A helical minibinder against AlgB

A tyrosine, with an arginine one helical turn before it and a leucine one turn after, marks this largely helical site on AlgB, an alginate biosynthesis transcriptional regulatory protein from Rhodobacterales. All the structures and outcomes here come from a structural model, so they are plausible predictions that no experiment has checked.

The target sequence: MRNTPFSSKGAPPVLQPVNLNILSVDDDEIDRLRLSKLCRKAGMTAEFHEAATLDEMRQQLDAEQFDLVFLDHNLGMDTGLDALRLLVSHEDQVQAVPIMLTSATNYHIAVEAMRRGCADYIVKDELTTDSLMKSIASALERRALYGQLSSARASEKELRRIFQRFIVGCGPDLRLLLSRTLAGVRVIKSQARQDDSVPPAMLSDVSLLERSCKDLVVFMDDLDSVIDDTREFAAKASPNLLQ

The starting binder, of 70 residues: SNKRIVKRQLRKLRLMVESDDEDVVDSAVKDLVGLLDFEGLGEEFAEALEKNSPREAASRMIDILERRYS

Co-folded model of the target and the binder:
């Protein structure tokens, strides 16, 4: 006997979460443990893998595909740039998001890392749950920009898969962060429009920021509908909230 | 379409570079690296960062790109 419309009301309870595959490349075991604890505190659903050397890193990359790879800049006799080269040259790790971690700010190293394909470069002491999520959001935004500029269809499919895994793996915190950013820009825009002393060029600039945030949220919501996320998570980050 | 996307990004970057928040300026530098490398200006940006503050270096490179896309 068929049940009443209860089954048409909504999605079943949240399906099996996607486990993000995370690799930490760092010769310091304490730092690797600290990073894994931070990721769990941030609400990430992840499997954690470790490498202390480039040889161990190579073995891990050959054995499994990773979603997120943390590269310590100092790897004893090697550098995080050496590790980055190994990652970006690997045929099976195109989807991986590399984040370089260091003990100190150095713009020369940061620029070189970013030019070689790093998604972000962060001082270890500045990592918190909030800064980690902001870093991931920024990295995904940069990859989306490159996908739009390249216009490659295969690149677009890869971007959709990457976003899908991070949206599910990072859960509503990532969506909430992006939605809050958009809401904040909208408040600033509304206040600027009410202030006759605000130059029209500044209003135009704020409107551009709003559209950029909105486009990214809409793009991520599109990916959610493809992976059949729950309506509750979509509603918290959806364009309806951001109207 | 690429021209419109780049112009939008340049306006966003200009706003970020003018921020009082150094973390926002740092984010603009990171965003610029990929765009400048795509435009063949990666070495010029690296040189500008050696000689100038991150804010000044980024502003200079944005000026160059704004001229290209004007």
């Amino acid at each position: 006997m068929r049940n009443t419309p209860f089954s048409s009301k909504g999605a079943p309870p949240v399906l099996q979460p996607v486990n993000l595959n995370i690799l930490s490349v760092d010769d310091d075991e304490i730092d690797r443990l600290r990073l894994s604890k931070l990721c769990r505190k941030a609400g990430m659903t992840a499997e954690f893998h470790e490498a202390a050397t480039l040889d161990e890193m190579r073995q891990q990359l050959d054995a499994e595909q990773f979603d997120l790879v943390f590269l310590d800049h100092n790897l004893g006799m090697d550098t995080g740039l050496d590790a980055l080269r190994l990652l970006v040259s690997h045929e099976d790790q195109v989807q991986a998001v590399p984040i370089m971690l260091t003990s100190a700010t150095n713009y020369h190293i940061a620029v070189e890392a970013m030019r070689r394909g790093c998604a972000d470069y962060i001082v270890k002491d500045e990592l918190t749950t909030d800064s980690l999520m902001k870093s991931i959001a920024s990295a995904l935004e940069r990859r989306a920009l490159y996908g739009q500029l390249s216009s490659a269809r295969a690149s677009e499919k890869e971007l959709r898969r990457i976003f899908q895994r991070f949206i599910v793996g990072c859960g509503p915190d990532l969506r909430l962060l992006l939605s809050r950013t958009l809401a904040g820009v909208r408040v600033i825009k509304s206040q600027a429009r009410q202030d006759d002393s605000v130059p029209p060029a500044m209003l135009s600039d704020v409107s551009l920021l709003e559209r950029s945030c909105k486009d990214l949220v809409v793009f991520m919501d599109d990916l959610d509908s493809v992976i059949d996320d729950t309506r509750e998570f979509a509603a918290k980050a959806s364009p309806n909230l951001l109207q | 379409s690429n021209k419109r996307i780049v112009k939008r990004q340049l306006r966003k970057l200009r706003l970020m570079v003018e921020s009082d928040d150094e973390d926002v300026v740092d984010s603009a530098v990171k965003d610029l690296v990929g765009l400048l490398d795509f435009e063949g200006l990666g070495e010029e940006f690296a040189e500008a960062l050696e000689k100038n503050s991150p804010r000044e270096a980024a502003s200079r490179m944005i000026d160059i790109l704004e001229r290209r896309y004007s």

Residues numbered above 100 belong to the target, and the rest to the binder. At the outset, binder helix 1 lies against Leu145, Leu149 and Leu209. Helix 2 runs from Tyr107 past Val111, Met114 and Arg115 to Arg142 and the tyrosine just mentioned, Tyr146. Helix 3 reaches Val111 and Arg115. Each variant is built on the running best and compared with it.

1. The first variant has asparagine in place of Lys12, which pairs with Glu141 and leans on Leu209, and leucine in place of Glu43, which pairs with Arg115. The predicted affinity trails that of the starting design, which is kept. The model cannot place the binder reliably. Giving up two salt bridges at once is a likely cause.

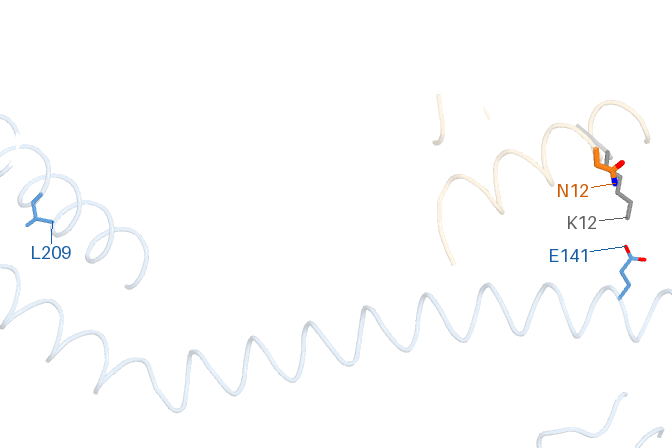
Asparagine in place of Lys12 near Glu141 and Leu209, with the old side chain gray, the new one orange and the target's residues blue. Dashes in these pictures mark polar contacts in a single prediction; the description keeps to bonds found in a majority of the models.

2. Next come leucine in place of Ile5, asparagine in place of Lys30 and glutamine in place of Val33. Ile5 touches Gln148 and Leu149, Lys30 binds Asp120 and the Tyr121 backbone, and Val33 sits against Val111, Met114 and Arg115. In this binder, the mutations reduce predicted binding, and are dropped. No dependable complex emerges, perhaps because Asn30 cannot form the salt bridge and Gln33 brings an amide to a greasy patch.

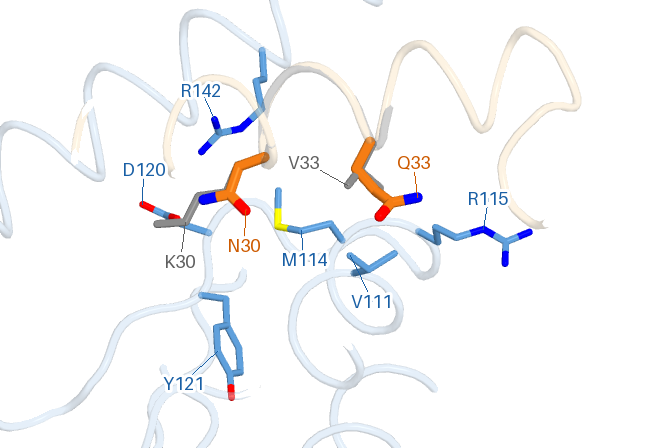
Asparagine in place of Lys30 and glutamine in place of Val33, overlaid on the earlier pose, with Val111, Met114, Arg115, Asp120, Tyr121 and Arg142.

3. Valine goes in place of Asp37, a salt-bridge partner of Arg115, and glutamine in place of Glu50, which touches His108. With these in place, modelled binding falls, and neither is kept. The binder's position becomes uncertain. Both mutations remove an acid, and I suspect the one facing Arg115 matters more.

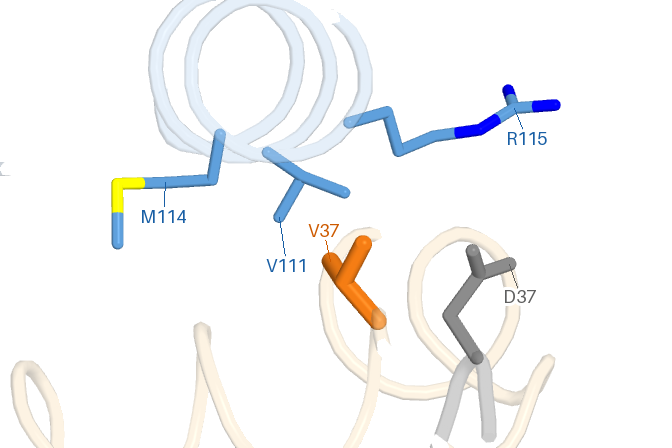
Valine in place of Asp37, with Val111, Met114 and Arg115.

4. Helix 3 takes proline in place of Glu43, another partner of Arg115, and methionine in place of Leu49, which rests on Val111. The expected affinity is below that of the running best, which stands. Again the docking is unreliable. Proline cannot pair with arginine and may distort the helix, though methionine could share the blame.

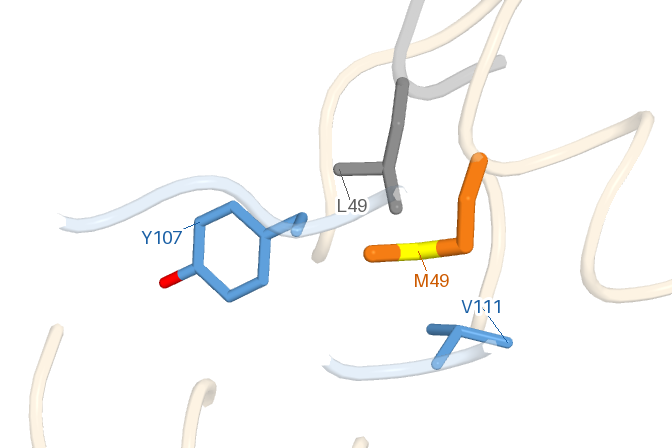
Methionine in place of Leu49, with Tyr107 and Val111.

5. This variant has lysine in place of Asn2, asparagine in place of Ser27 and glutamate in place of Asp37. Asn2 hydrogen-bonds to the Leu149 backbone, Ser27 grazes Arg142, and Asp37 pairs with Arg115. The combination boosts predicted binding and becomes the running best. Lys2 finds no lasting partner, Asn27 only brushes Ser138 and Arg142, and Lys30 trades its hydrogen bond to Tyr121 for packing. Glu37 keeps the salt bridge and also lies along Arg115, so its extra methylene is a plausible, though unisolated, source of the gain.

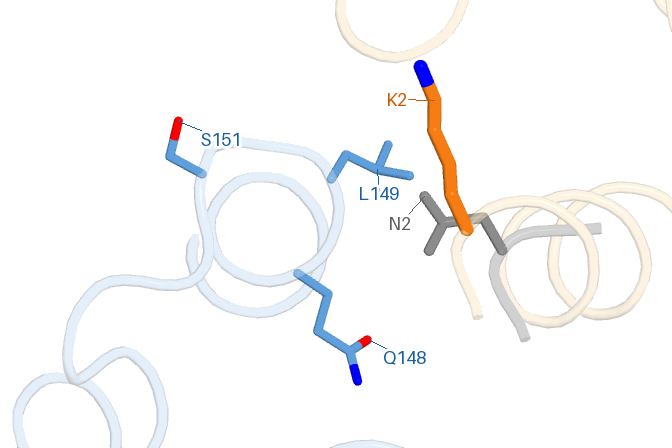
Lysine in place of Asn2, with Gln148, Leu149 and Ser151.

6. Isoleucine goes in place of Leu35, which skims Tyr146 and Leu149, and serine in place of Glu37, the acid on Arg115. With this pair in place, computed binding falls steeply, and both are discarded. The model finds no convincing arrangement. Serine forfeits the salt bridge, and beta-branched isoleucine may fit the helix less well than leucine.

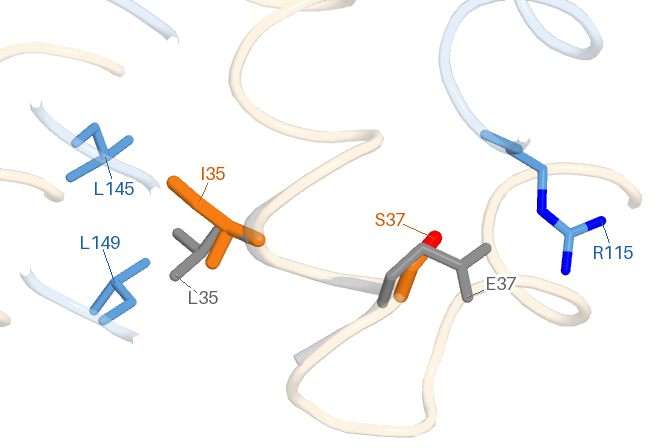
Serine in place of Glu37 and isoleucine in place of Leu35, overlaid on the earlier pose, with Arg115, Leu145 and Leu149.

7. Now valine goes in place of Gly34, which scarcely reaches Tyr146, and glycine in place of Leu36, which has no regular target contact. The predicted affinity exceeds that of the running best, and both mutations carry forward. Val34 packs against Arg142 and Tyr146, while Gly36 stays clear of the target. Val29 loses Tyr107, but Lys30 no longer crowds the like-charged Arg142. Filling the space beside the tyrosine ring with a small hydrophobe seems the likeliest benefit.

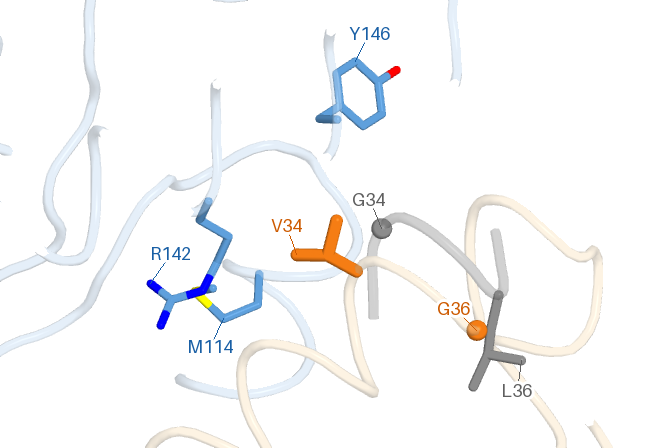
Valine in place of Gly34 and glycine in place of Leu36, with Met114, Arg142 and Tyr146.

8. The only mutation is isoleucine in place of Val33, which sits on Val111, Met114 and Arg115. In this binder, it strengthens modelled binding and joins the running best. Ile33 touches the same residues, so the added methyl group presumably fills that nonpolar patch more snugly.

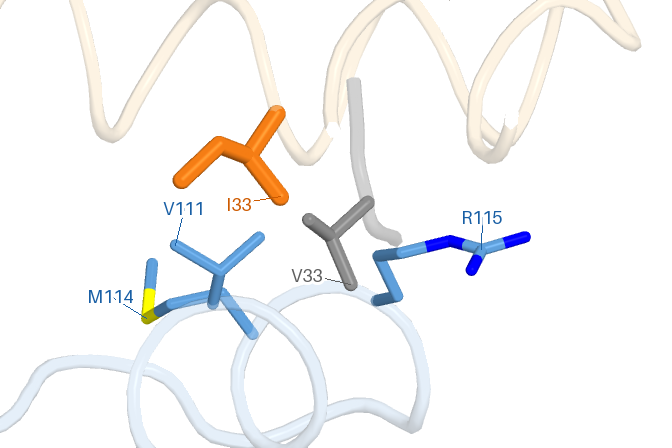
Isoleucine in place of Val33, with Val111, Met114 and Arg115.

9. Isoleucine goes in place of Phe38, which lies against Leu149. With it in place, expected binding stays about level, and the running best is unchanged. Ile38 still covers Leu149, which gains a contact from Val6 and loses a backbone hydrogen bond from Lys2. An aromatic ring appears unnecessary here.

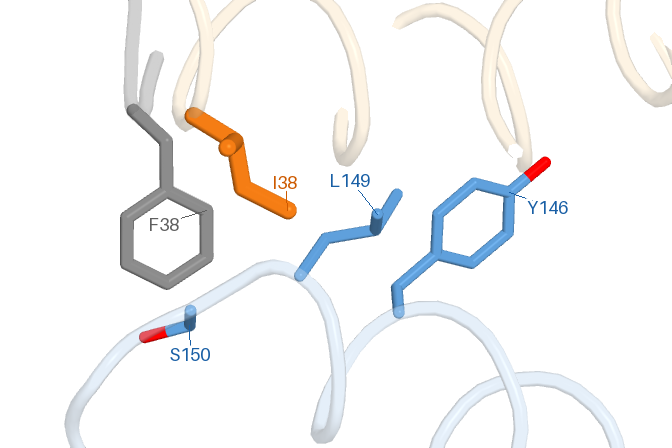
Isoleucine in place of Phe38, with Tyr146, Leu149 and Ser150.

10. Here serine goes in place of Asp31, which forms a salt bridge with Arg142. The predicted affinity roughly equals that of the running best, so Asp31 stays. Ser31 touches Arg142 without the charge pairing, and Ile5 slips off Leu149. This bridge seems to be worth little, perhaps because water competes for both partners.

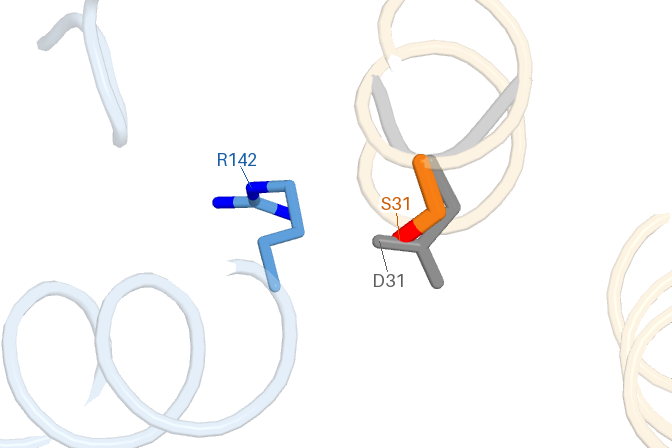
Serine in place of Asp31 beside Arg142, with the old binder overlaid on the new pose.

11. This variant combines glutamine in place of Arg11, isoleucine in place of Val34 and serine in place of Glu37. Arg11 grazes Met202, Val34 packs on Arg142 and Tyr146, and Glu37 pairs with Arg115. The set greatly reduces computed binding and is dropped. Gln11 hydrogen-bonds to Asp205 and Ile34 reaches Met114, but Ser37 merely touches Arg115, and Leu49 leaves Val111. Both variants with Ser37 fare very poorly, which points to the missing salt bridge without proving it.

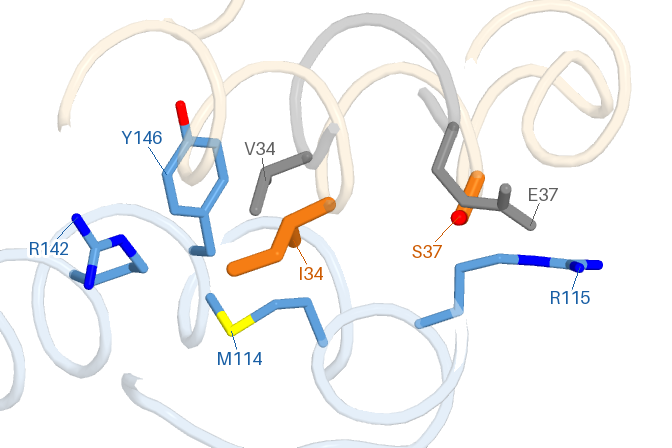
Isoleucine in place of Val34 and serine in place of Glu37, with Met114, Arg115, Arg142 and Tyr146.

12. Glutamate goes in place of Ile33, the residue covering Val111, Met114 and Arg115. With this one mutation, predicted binding falls sharply, and isoleucine is retained. The binder has no trustworthy placement. Although Arg115 is close, burying a carboxylate against valine and methionine probably costs more than any charge pairing repays.

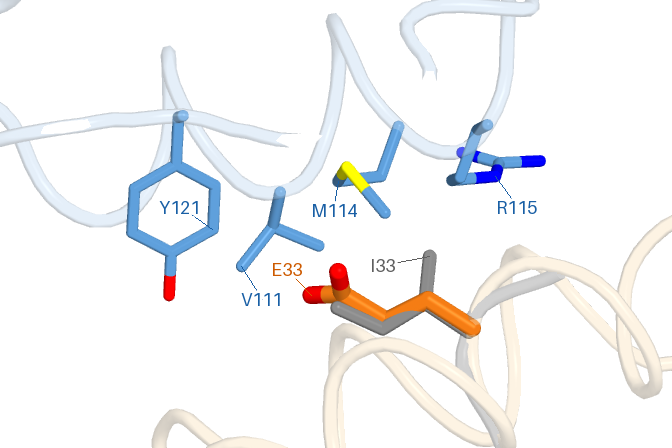
Glutamate in place of Ile33, overlaid on the earlier pose, with Val111, Met114, Arg115 and Tyr121.

13. Next are arginine in place of Lys12, isoleucine in place of Phe38 and glutamine in place of Glu43. By now Lys12 has no persistent partner and Glu43 only brushes Arg115, while Phe38 rests on Leu149. The modelled affinity surpasses that of the running best, and all three carry forward. Arg12 hydrogen-bonds to Tyr146 and lies on Leu209, Ile38 touches Leu149 and Ser150, and Gln43 hydrogen-bonds to Arg115. As before, Val6 gains Leu149 and Lys2 loses its hydrogen bond. Since Ile38 alone is about neutral, the new polar contacts are the likelier explanation.

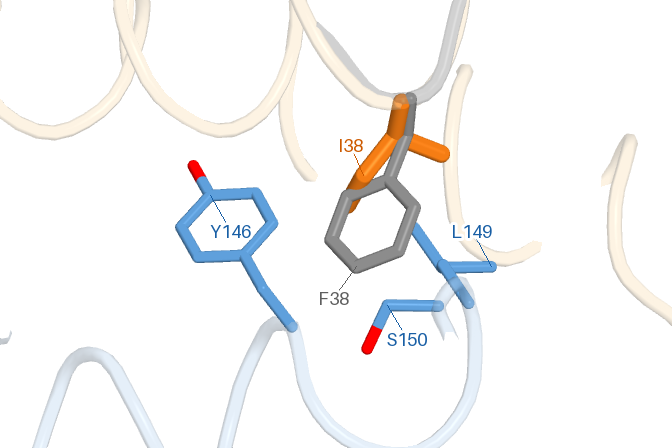
Isoleucine in place of Phe38, with the old binder overlaid on the new pose, beside Tyr146, Leu149 and Ser150.

14. Histidine goes in place of Arg8, aspartate in place of Asn27 and phenylalanine in place of Val34. Arg8 pairs with Asp215, Asn27 skims Ser138 and Arg142, and Val34 packs on Arg142 and Tyr146. Together they weaken expected binding severely, and none is kept. His8 loses hold of the target, Asp27 hardly meets Arg142, and Phe34 adds a contact with Met114. The lost salt bridge, an oversized ring at position 34, or both could be responsible.

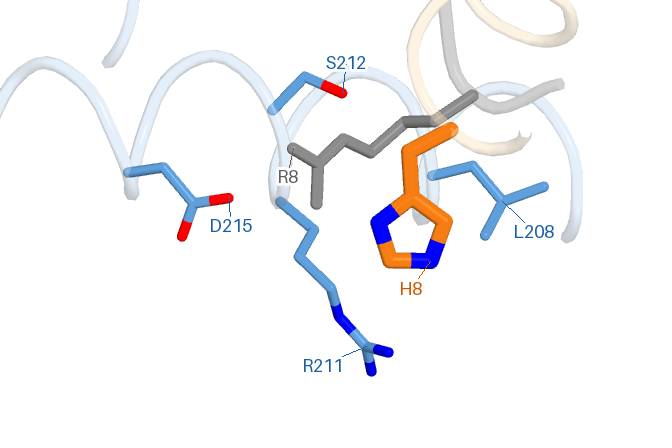
Histidine in place of Arg8, with Leu208, Arg211, Ser212 and Asp215.

15. This variant has leucine in place of Arg12, arginine in place of Leu15 and tryptophan in place of Ile33. Arg12 bonds to Tyr146 and shares Leu209 with Leu15, while Ile33 covers Val111, Met114 and Arg115. With these in place, predicted binding drops a long way, and the running best stands. No credible complex forms. Leu12 cannot make the hydrogen bond, Arg15 brings charge to a leucine, and tryptophan may be too bulky for the patch.

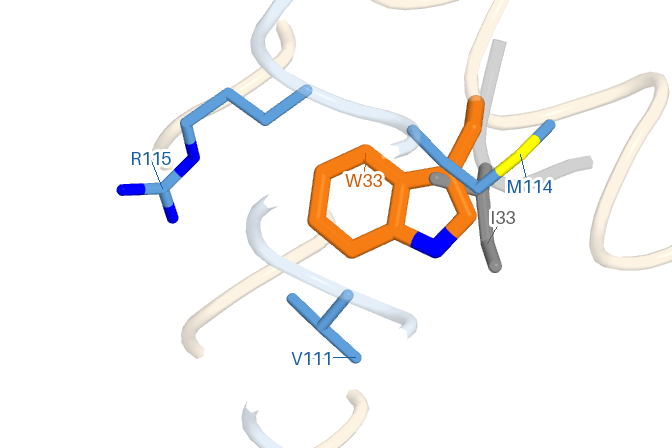
Tryptophan in place of Ile33, with Val111, Met114 and Arg115.

16. Helix 2 takes histidine in place of Asp31 and phenylalanine in place of both Leu35 and Ile38. Asp31 pairs with Arg142 and, like Leu35, touches Tyr146, while Ile38 meets Leu149 and Ser150. The computed affinity lags far behind that of the running best, which is kept. The binder shifts: His31 and Gln9 hydrogen-bond to Tyr146, Arg12 pairs with Glu141 and Asn27 bonds to Arg142. Both phenylalanines keep their predecessors' partners, but Val34 loses Arg142, Val6 loses Leu149 and Gln9 stops packing on Tyr146. The contacts alone do not explain so large a drop, though the rings may crowd the interface.

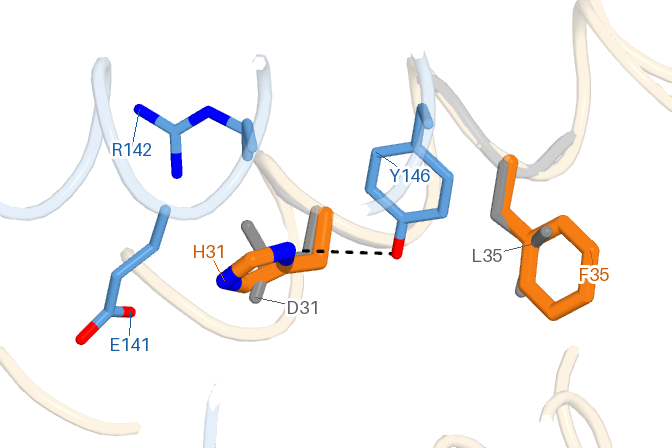
Histidine in place of Asp31 and phenylalanine in place of Leu35, with the old binder overlaid on the new pose, beside Glu141, Arg142 and Tyr146.

17. Phenylalanine goes in place of Leu49, which packs against Val111. In this binder, the mutation reduces predicted binding, so leucine stays. Phe49 makes only glancing contact with Val111, suggesting that a flat ring fits here less well than leucine's branched tip.

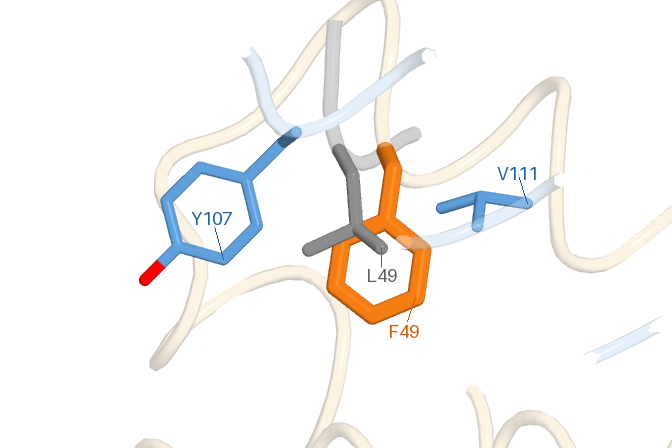
Phenylalanine in place of Leu49, with Tyr107 and Val111.

The best design overall is variant 13, which carries Lys2, Arg12, Asn27, Ile33, Val34, Gly36, Glu37, Ile38 and Gln43. Its interface is modelled with confidence, and it is predicted to bind far better than the starting design.

Its sequence: SKKRIVKRQLRRLRLMVESDDEDVVDNAVKDLIVLGEIEGLGQEFAEALEKNSPREAASRMIDILERRYS

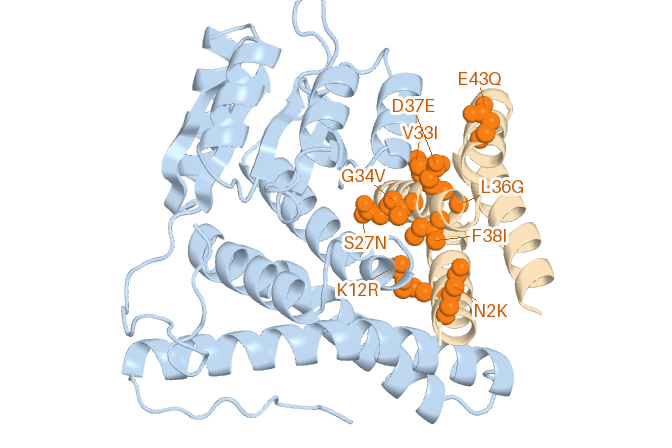
The whole final complex, with the target pale blue, the binder pale orange and the side chains that differ from the start as orange spheres.

For this target, the predictions favor modest aliphatic side chains along binder helix 2, edged by long polar ones. The clearest preference is for isoleucine at position 33, on Val111, Met114 and Arg115. Valine at 34 suits Arg142 and Tyr146, leucine at 49 suits Val111, and either isoleucine or phenylalanine at 38 covers Leu149.

On evidence from combined mutations, the predictions also favor glutamate at 37 and glutamine at 43 for Arg115, lysine at 30 for Asp120, arginine at 8 for Asp215, arginine at 12 for Tyr146, and leucine at 15 for Leu209. The acid at 31 appears dispensable. They argue against a carboxylate at 33 or phenylalanine at 49 and, less directly, against losing the acid at 37 or putting large rings at 33, 34 and 35.